# Mutating a minibinder against a Midichloria putative methyltransferase

The target is a putative methyltransferase from Candidatus Midichloria mitochondrii.

Target sequence: MVVFHDHSSSEEQNKIINYLLNGEDMALVSDAGTPLISDPGYGIVNTAIKAGIKVTAIPGPCSAITALTLSGLPTNSFMFIGFLPNTLQSRLKELISVKEIEATLIFFETAKRLLAVLHDFLEVFGNRKMAIGRELTKLYEEVRYGNVVEQINYWQGKALKGEFVLILEGAIKETLSDEEIKKQMTSLLNKMSFKDAISFAKDSLGISKKKAYEIALQIIRD

Starting binder sequence: SLPKIIGYVAYLKEATAENFDPFTMRDAARELLEVVKAYDGFTEQDRRELIESLQETIDNAREAMREEPQYADTYQAIIDLAEQTIEELQ

Predicted starting complex, target first:
């Protein structure tokens, strides 16, 4: 068994590739679930493929996918981000870089950093829907549903241990044309008060308060 | 109609508080005055509630004028139109 880690030298990688080119079979294994989710095996697999070496994988448990399937959030498109950088500045920069991504976002975190990261989520993403999985597939596994504020309130003051998977709702884009928004807002204004229609449009159509008021003005003018 | 008047007043109150487009506000204030002049179905409670909201609109517009002096003439027009509308409601 050859030990391989993310700091393995080019010389160690070349040795492994030469074994494979000489007809030896090798397995990449990880004690942290499915290999290649974090980047330590990418280089060797990429090199093996370029060298024409057959690569295969045996599916196994994956905490990220398990958490996603239990999250109640969309699964059709997702982005795995993993652990965030250690420094506050680098962490906020990475969060800002994914702020507008509409796919469900998947993070890993430690118990030590959980609350700090949730506060950073609130600052950068706002009060999005999320799920947090704790110790998934173990005896005391727990999945908590709720927006960022509800998660902060729940986890604050608890004696935290283990590792956490954070599943965060992606950005909600406006997919509707102004004409379609106007059509839906006309229906709302026929059903409820002006103030309630504005609030519902903000929450359901994902438009700004300003845009909701501007479209409502257009409707009353007509 | 009363729902239309309520809509204009709700728009103006929020728009002046949040510094929306002052030219749109002025046009809406002018339109509101004309609709109020044409409407004769106000209850006493309707008048009080609309006047209160228009007074808030005036207060907001005066603050917005200080914050955005480049639009001072437009905010003054909004104030004048809101005051005329209050007179029509009294």
């Amino acid at each position: 068994m050859v030990v391989f880690h993310d700091h393995s030298s080019s010389e160690e990688q070349n040795k492994i590739i030469n074994y494979l080119l000489n007809g030896e079979d090798m397995a990449l294994v990880s004690d942290a679930g499915t290999p290649l989710i974090s980047d330590p095996g990418y280089g060797i697999v990429n090199t093996a493929i370029k060298a024409g070496i057959k690569v295969t994988a045996i599916p196994g448990p994956c905490s990220a996918i398990t958490a996603l399937t239990l999250s109640g959030l969309p699964t059709n498109s997702f982005m795995f981000i993993g652990f965030l950088p250690n420094t506050l500045q680098s962490r906020l920069k990475e969060l800002i870089s994914v702020k507008e991504i509409e796919a469900t976002l998947i993070f890993f975190e430690t118990a030590k950093r959980l609350l700090a990261v949730l506060h950073d989520f609130l600052e950068v993403f706002g009060n999005r829907k999320m799920a947090i999985g704790r110790e998934l597939t173990k005896l005391y596994e727990e999945v908590r549903y709720g927006n960022v504020v509800e998660q902060i309130n729940y986890w604050q003051g608890k004696a935290l241990k283990g590792e956490f998977v954070l599943i965060l709702e992606g950005a909600i884009k406006e997919t509707l044309s102004d004409e379609e928004i106007k059509k839906q807002m006309t229906s709302l204004l026929n059903k409820m008060s002006f103030k309630d229609a504005i609030s519902f449009a903000k929450d359901s159509l994902g438009i700004s308060k300003k845009k909701a008021y501007e479209i409502a003005l257009q409707i009353i003018r007509d | 109609s009363l729902p239309k008047i309520i809509g204009y007043v709700a728009y103006l109150k929020e728009a002046t508080a949040e510094n929306f487009d002052p030219f749109t506000m002025r046009d809406a204030a002018r339109e509101l005055l004309e609709v109020v002049k044409a409407y004769d179905g106000f209850t006493e409670q309707d008048r009080r509630e609309l006047i209160e909201s228009l007074q808030e609109t005036i207060d907001n517009a005066r603050e917005a004028m200080r914050e955005e002096p480049q639009y001072a003439d437009t905010y003054q027009a909004i104030i004048d139109l809101a005051e005329q509308t209050i007179e029509e409601l009294q």

All structures and binding effects described here are computed predictions, not measurements.

## Step 1: Tyr8→Gln

Tyr8→Gln, in the binder's first helix, is predicted to be strongly deleterious. The tyrosine lies against target Leu217 and Ile220, and with glutamine the binder can no longer be placed reliably. A polar amide is probably a poor substitute for a broad ring over these aliphatic side chains. The starting design remains the parent.

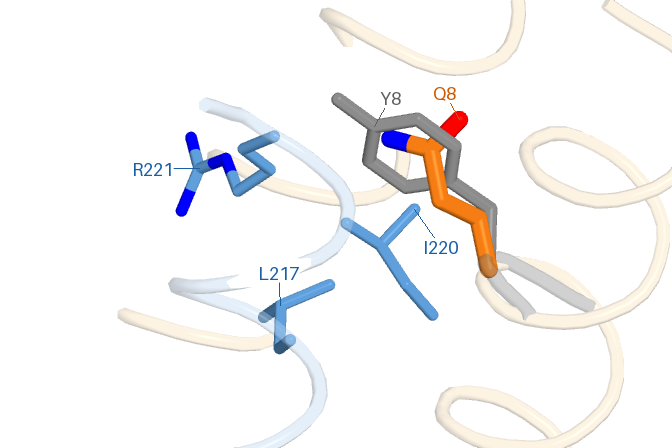
Tyr8→Gln, with the old side chain in gray, the new one in orange and target Leu217, Ile220 and Arg221 in blue. The close-ups each come from a single predicted structure, whose polar contacts are dashed; the text counts only contacts that most of the models share.

## Step 2: Ala28→Leu

In the second helix, Ala28→Leu is expected to reduce affinity and is dropped. Either residue touches target Leu217, but with leucine, binder Tyr8 loses Leu217 and binder Glu14 loses its salt bridge to target Lys209. The extra bulk seems to disturb the fit, despite new contacts from the first helix to target Phe194 and Arg221.

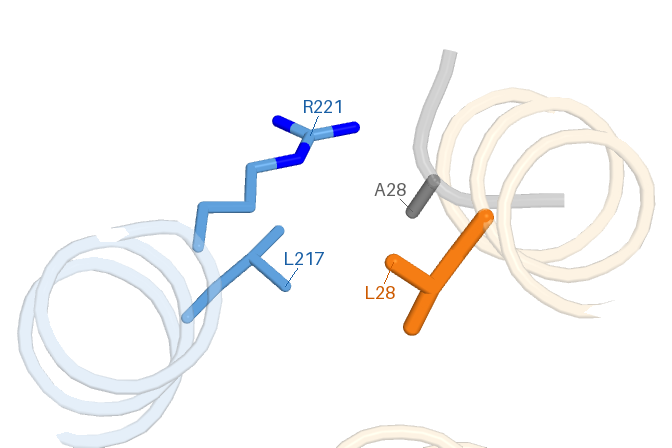
Ala28→Leu beside target Leu217 and Arg221.

## Step 3: Lys4→Asn

Lys4→Asn is predicted to be neutral, and the parent stays. Both side chains rest on target Ile220 from the start of the first helix, suggesting that this contact needs neither lysine's length nor its charge.

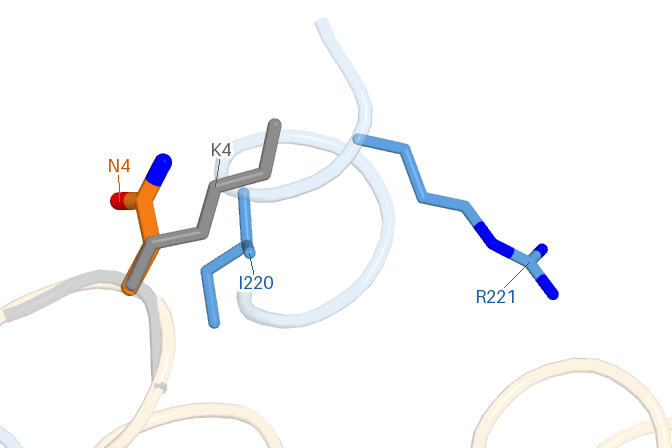
Lys4→Asn with target Ile220 and Arg221.

## Step 4: Thr24→Tyr

With Thr24→Tyr, in the second helix, the modelled interaction gets weaker. Threonine only grazes target Leu217 and Arg221, whereas tyrosine lies against both, reaches target Glu214 and hydrogen-bonds to Arg221. These added contacts do not explain the loss. The parent keeps threonine.

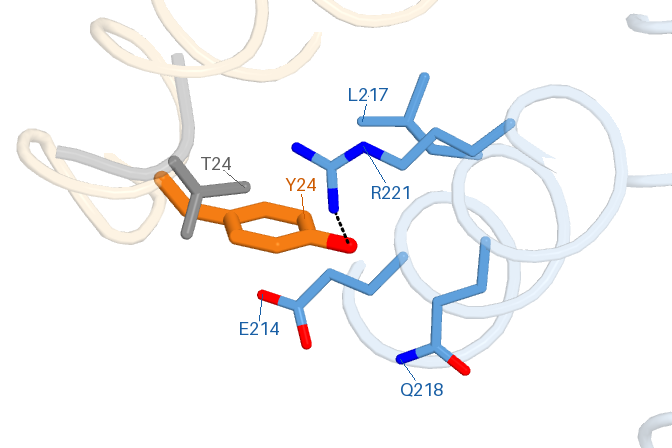
Thr24→Tyr among target Glu214, Leu217, Gln218 and Arg221.

## Step 5: Asp27→Glu

Asp27→Glu leaves the expected affinity about the same and is not adopted. This second-helix side chain keeps its charge and gains a methylene, yet still only brushes target Arg221.

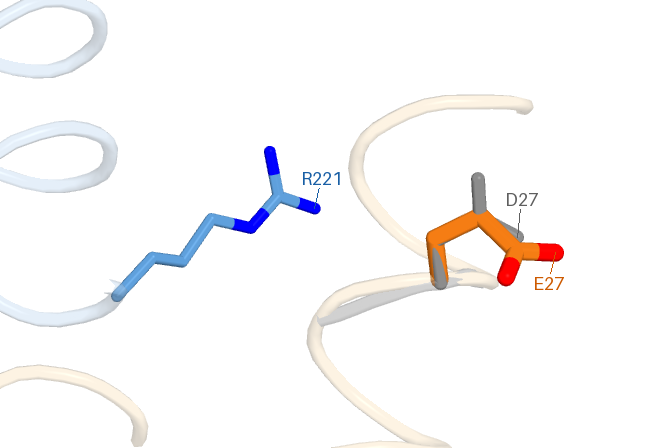
Asp27→Glu near target Arg221.

## Step 6: Tyr8→Val

Tyr8→Val is expected to reduce affinity sharply, so tyrosine stays. As with glutamine, no reliable binding arrangement emerges. Hydrophobicity alone appears insufficient: covering target Leu217 and Ile220 may take the reach and flat face of a ring.

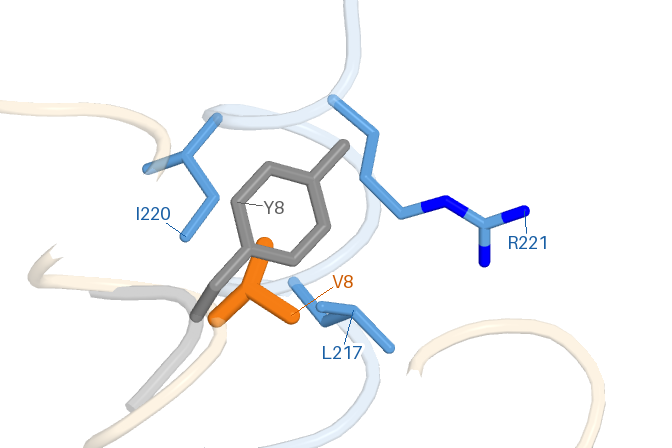
Tyr8→Val with target Leu217, Ile220 and Arg221.

## Step 7: Glu14→Arg

The first-helix charge reversal Glu14→Arg is predicted to be deleterious and is discarded. Both residues contact target Lys209 and Tyr213, but a salt bridge to Lys209 becomes a close approach of positive charges. That repulsion probably accounts for the loss, even though binder Glu18 now pairs with the lysine.

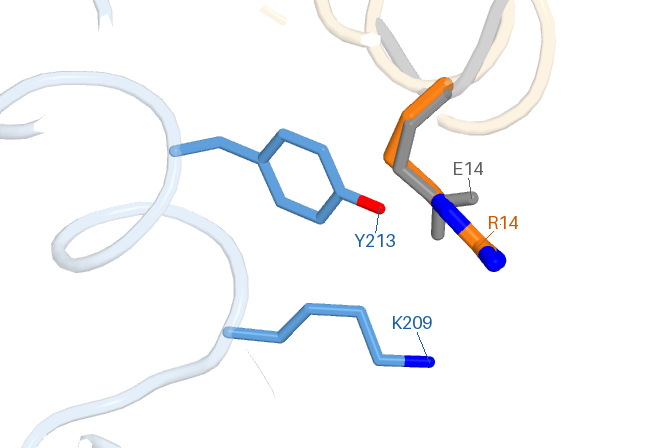
Glu14→Arg beside target Lys209 and Tyr213.

## Step 8: Lys4→Trp, Ala10→Asp, Phe20→Tyr and Glu31→Asp

Together, Lys4→Trp, Ala10→Asp, Phe20→Tyr and Glu31→Asp weaken the modelled interaction, and none is kept. Binder Trp4 retains the contact with target Ile220. In the first helix, Ala10 sits against target Phe194, while Asp10 merely skims that ring and nearby Lys195 and Tyr213.

In the binder's loop, Tyr20 holds on to target Lys210 but loses Tyr213. In the second helix, Asp31 preserves the salt bridge to target Arg221 without glutamate's additional packing. Thinner packing is a plausible cause, but no single mutation can be blamed.

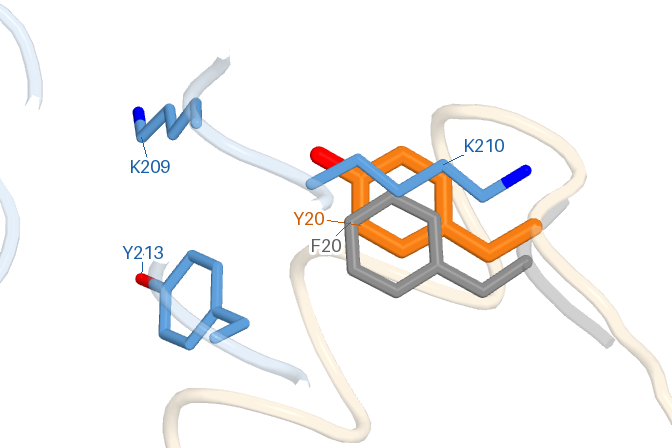
Phe20→Tyr with target Lys209, Lys210 and Tyr213.

## Step 9: Glu14→Tyr

Glu14→Tyr is expected to enhance affinity, and this design becomes the parent. Tyrosine gives up the salt bridge to target Lys209, keeps Tyr213 and reaches Phe194 and Lys195. The binder also shifts, bringing its Lys4, Tyr11 and Ala15 against target Arg221, Phe194 and Tyr213, respectively. Aromatic packing, together with this reseating of the first helix, seems to be worth more than the original ion pair.

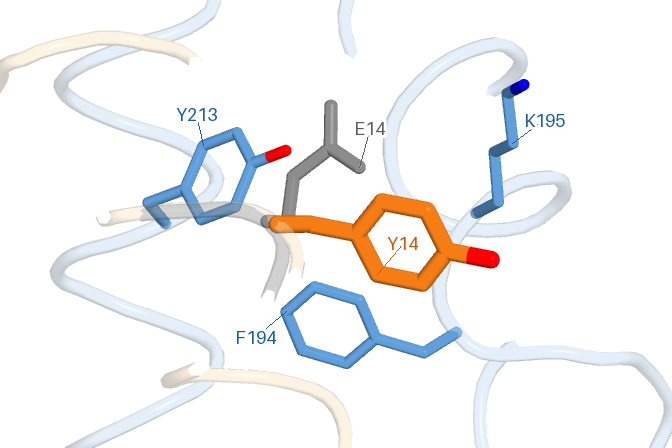
Glu14→Tyr with target Phe194, Lys195 and Tyr213, the old binder superimposed on the new pose.

## Step 10: Glu31→Asp

On its own, Glu31→Asp is predicted to be deleterious relative to the new parent. The salt bridge to target Arg221 survives, but the binder moves: its Lys4 leaves Arg221, its Tyr11 and Tyr14 leave target Phe194, and Tyr14 meets target Lys209. Holding the bridge with a shorter side chain may pull the binder out of its better seating. Glutamate stays.

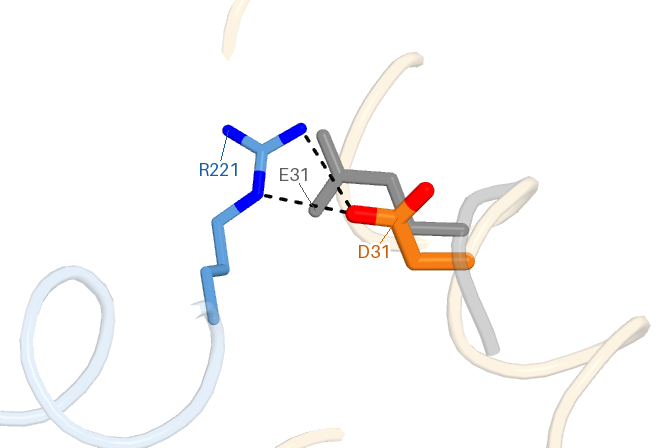
Glu31→Asp beside target Arg221.

## Step 11: Glu31→Lys

The modelled interaction gets much weaker with Glu31→Lys, which is rejected. A positive side chain replaces the acidic partner of target Arg221, and the binder's placement becomes uncertain. Losing the salt bridge and introducing repulsion is the likely explanation.

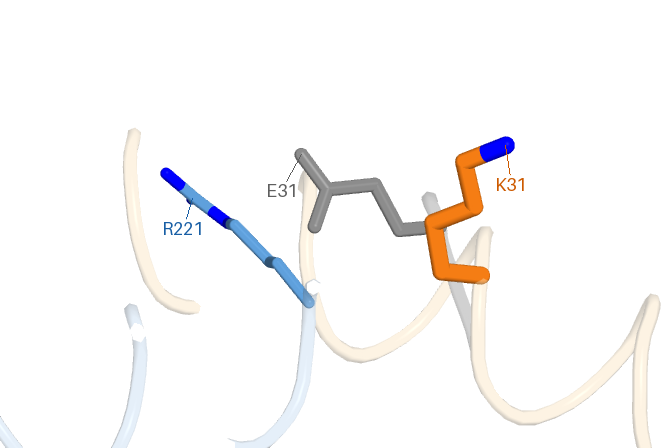
Glu31→Lys with target Arg221.

## Step 12: Ala10→Met

Ala10→Met is expected to reduce affinity, so alanine remains. Methionine still touches target Phe194, but the binder shifts much as in step 10. Its Tyr11 and Tyr14 lose Phe194, its Lys4 loses target Arg221, and Tyr14 picks up target Lys209. The longer side chain may crowd its neighbours off the phenyl ring.

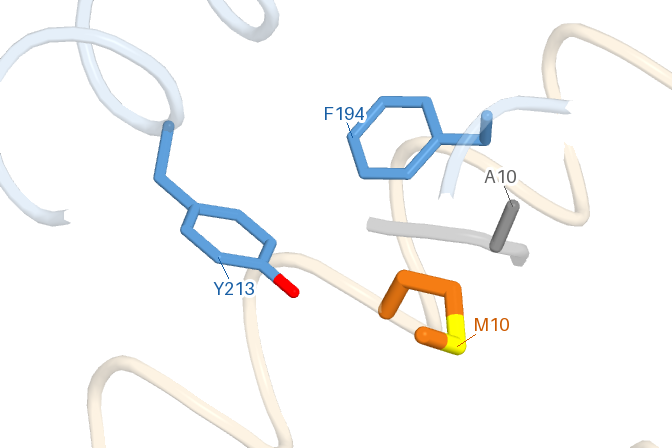
Ala10→Met near target Phe194 and Tyr213.

## Step 13: Ala28→Ser

Ala28→Ser is predicted to be deleterious and is set aside. Alanine nestles against target Leu217, while serine makes only glancing contact with Leu217 and Arg221. Taken with the leucine result, this suggests a position suited to something both small and nonpolar.

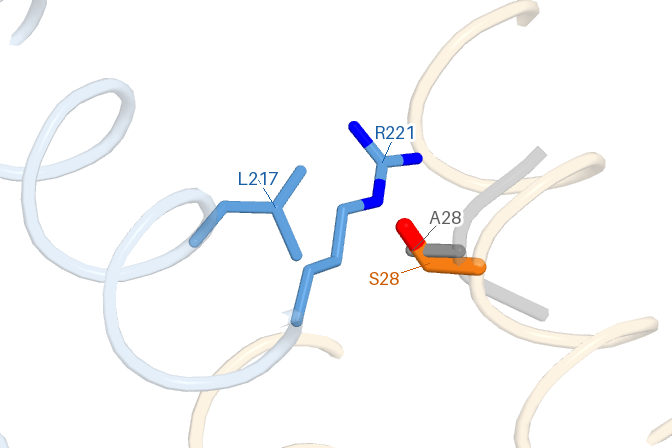
Ala28→Ser with target Leu217 and Arg221.

## Step 14: Tyr14→Lys

A large drop in affinity is expected from Tyr14→Lys, and the parent is unchanged. Lysine keeps target Tyr213 but abandons Phe194 and Lys195, placing its charge close to Lys209. The contacts that binder Lys4, Tyr11 and Ala15 gained in step 9 also disappear. The mutation probably pays both for the missing ring and for the kind of repulsion seen with arginine.

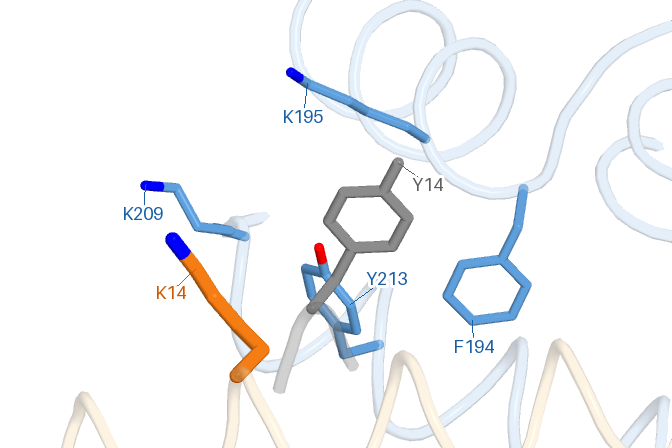
Tyr14→Lys among target Phe194, Lys195, Lys209 and Tyr213.

## Step 15: Tyr11→Phe

Tyr11→Phe, in the first helix, is predicted to be beneficial and is carried into the parent. Either ring contacts target Phe194, Tyr213 and Leu217. Elsewhere, binder Phe20 gains target Glu214, and binder Ala28 loses Leu217. These changes offer no clear explanation, though removing a hydroxyl may lower the cost of burying the ring in largely nonpolar surroundings.

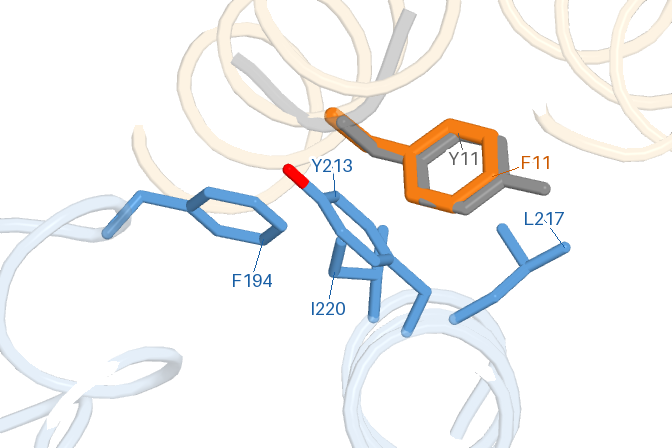
Tyr11→Phe with target Phe194, Tyr213, Leu217 and Ile220.

## Step 16: Glu18→Asp, Phe20→Ile, Thr24→Met and Glu68→Asn

With Glu18→Asp, Phe20→Ile, Thr24→Met and Glu68→Asn combined, the modelled interaction gets stronger, and all four are kept. At the end of the first helix, Asp18 retains glutamate's salt bridge to target Lys209 and contact with Tyr213, adding packing against the former and a hydrogen bond to the latter. In the loop, Ile20 keeps target Lys210 and Tyr213 while exchanging Glu214 for Lys209.

Where Thr24 hardly reaches target Leu217, Met24 extends across Lys210, Tyr213, Glu214 and Leu217; its flexible chain may fit where tyrosine's rigid ring is awkward. Binder loop residue 68 has no persistent target contact in either form. Meanwhile, binder Asp21 packs and forms a salt bridge with target Lys210, and binder Ala28 regains Leu217. The region around the binder's loop at residue 20 looks better engaged, but the credit belongs to the set.

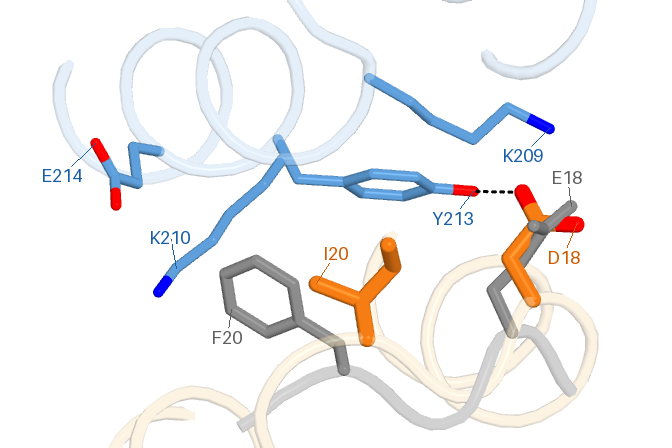
Phe20→Ile and Glu18→Asp with target Lys209, Lys210, Tyr213 and Glu214.

## The resulting design

The best design overall comes from step 16 and carries Tyr11→Phe, Glu14→Tyr, Glu18→Asp, Phe20→Ile, Thr24→Met and Glu68→Asn. Its interface is modelled with confidence, and it is predicted to bind far better than the starting design.

Final binder sequence: SLPKIIGYVAFLKYATADNIDPFMMRDAARELLEVVKAYDGFTEQDRRELIESLQETIDNAREAMRENPQYADTYQAIIDLAEQTIEELQ

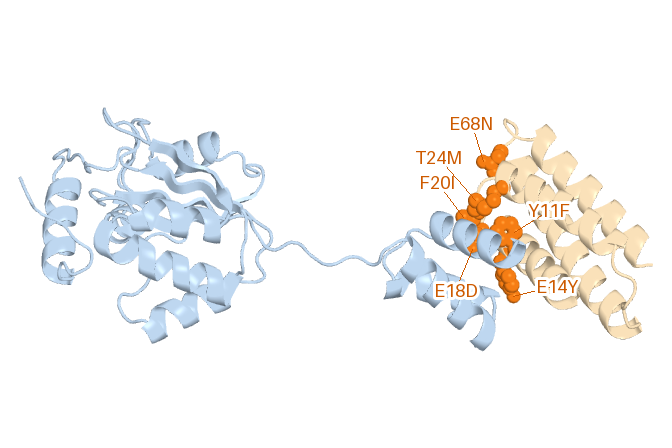
The final complex, with the target in pale blue, the binder in pale orange and side chains that differ from the start as orange spheres.

## What this target wants from a binder

The predictions favor aromatic side chains along the binder's first helix, covering target Phe194, Tyr213, Leu217 and Ile220. Among the residues tried, that means tyrosine at position 8, phenylalanine at 11 and tyrosine at 14. Nearby, binder positions 10 and 28 do best as small, nonpolar alanines.

Around this core, the models favor acids facing the target's basic residues: binder Glu31 with target Arg221, Asp18 with Lys209, and Asp21 with Lys210. Only Glu31 is tested alone, and both its charge and its length appear to matter. Aliphatic Ile20 and Met24 extend the binder's packing, though their support comes from a combined step. Binder positions 4 and 27 tolerate asparagine and glutamate, respectively.

The predictions argue against smaller, nonaromatic residues at binder position 8, positive charge at 14 or 31, bulk at 10 or 28, serine at 28 and tyrosine at 24. They also favor judging a mutation across the whole interface, since a side chain can keep its own contact while its neighbours lose theirs.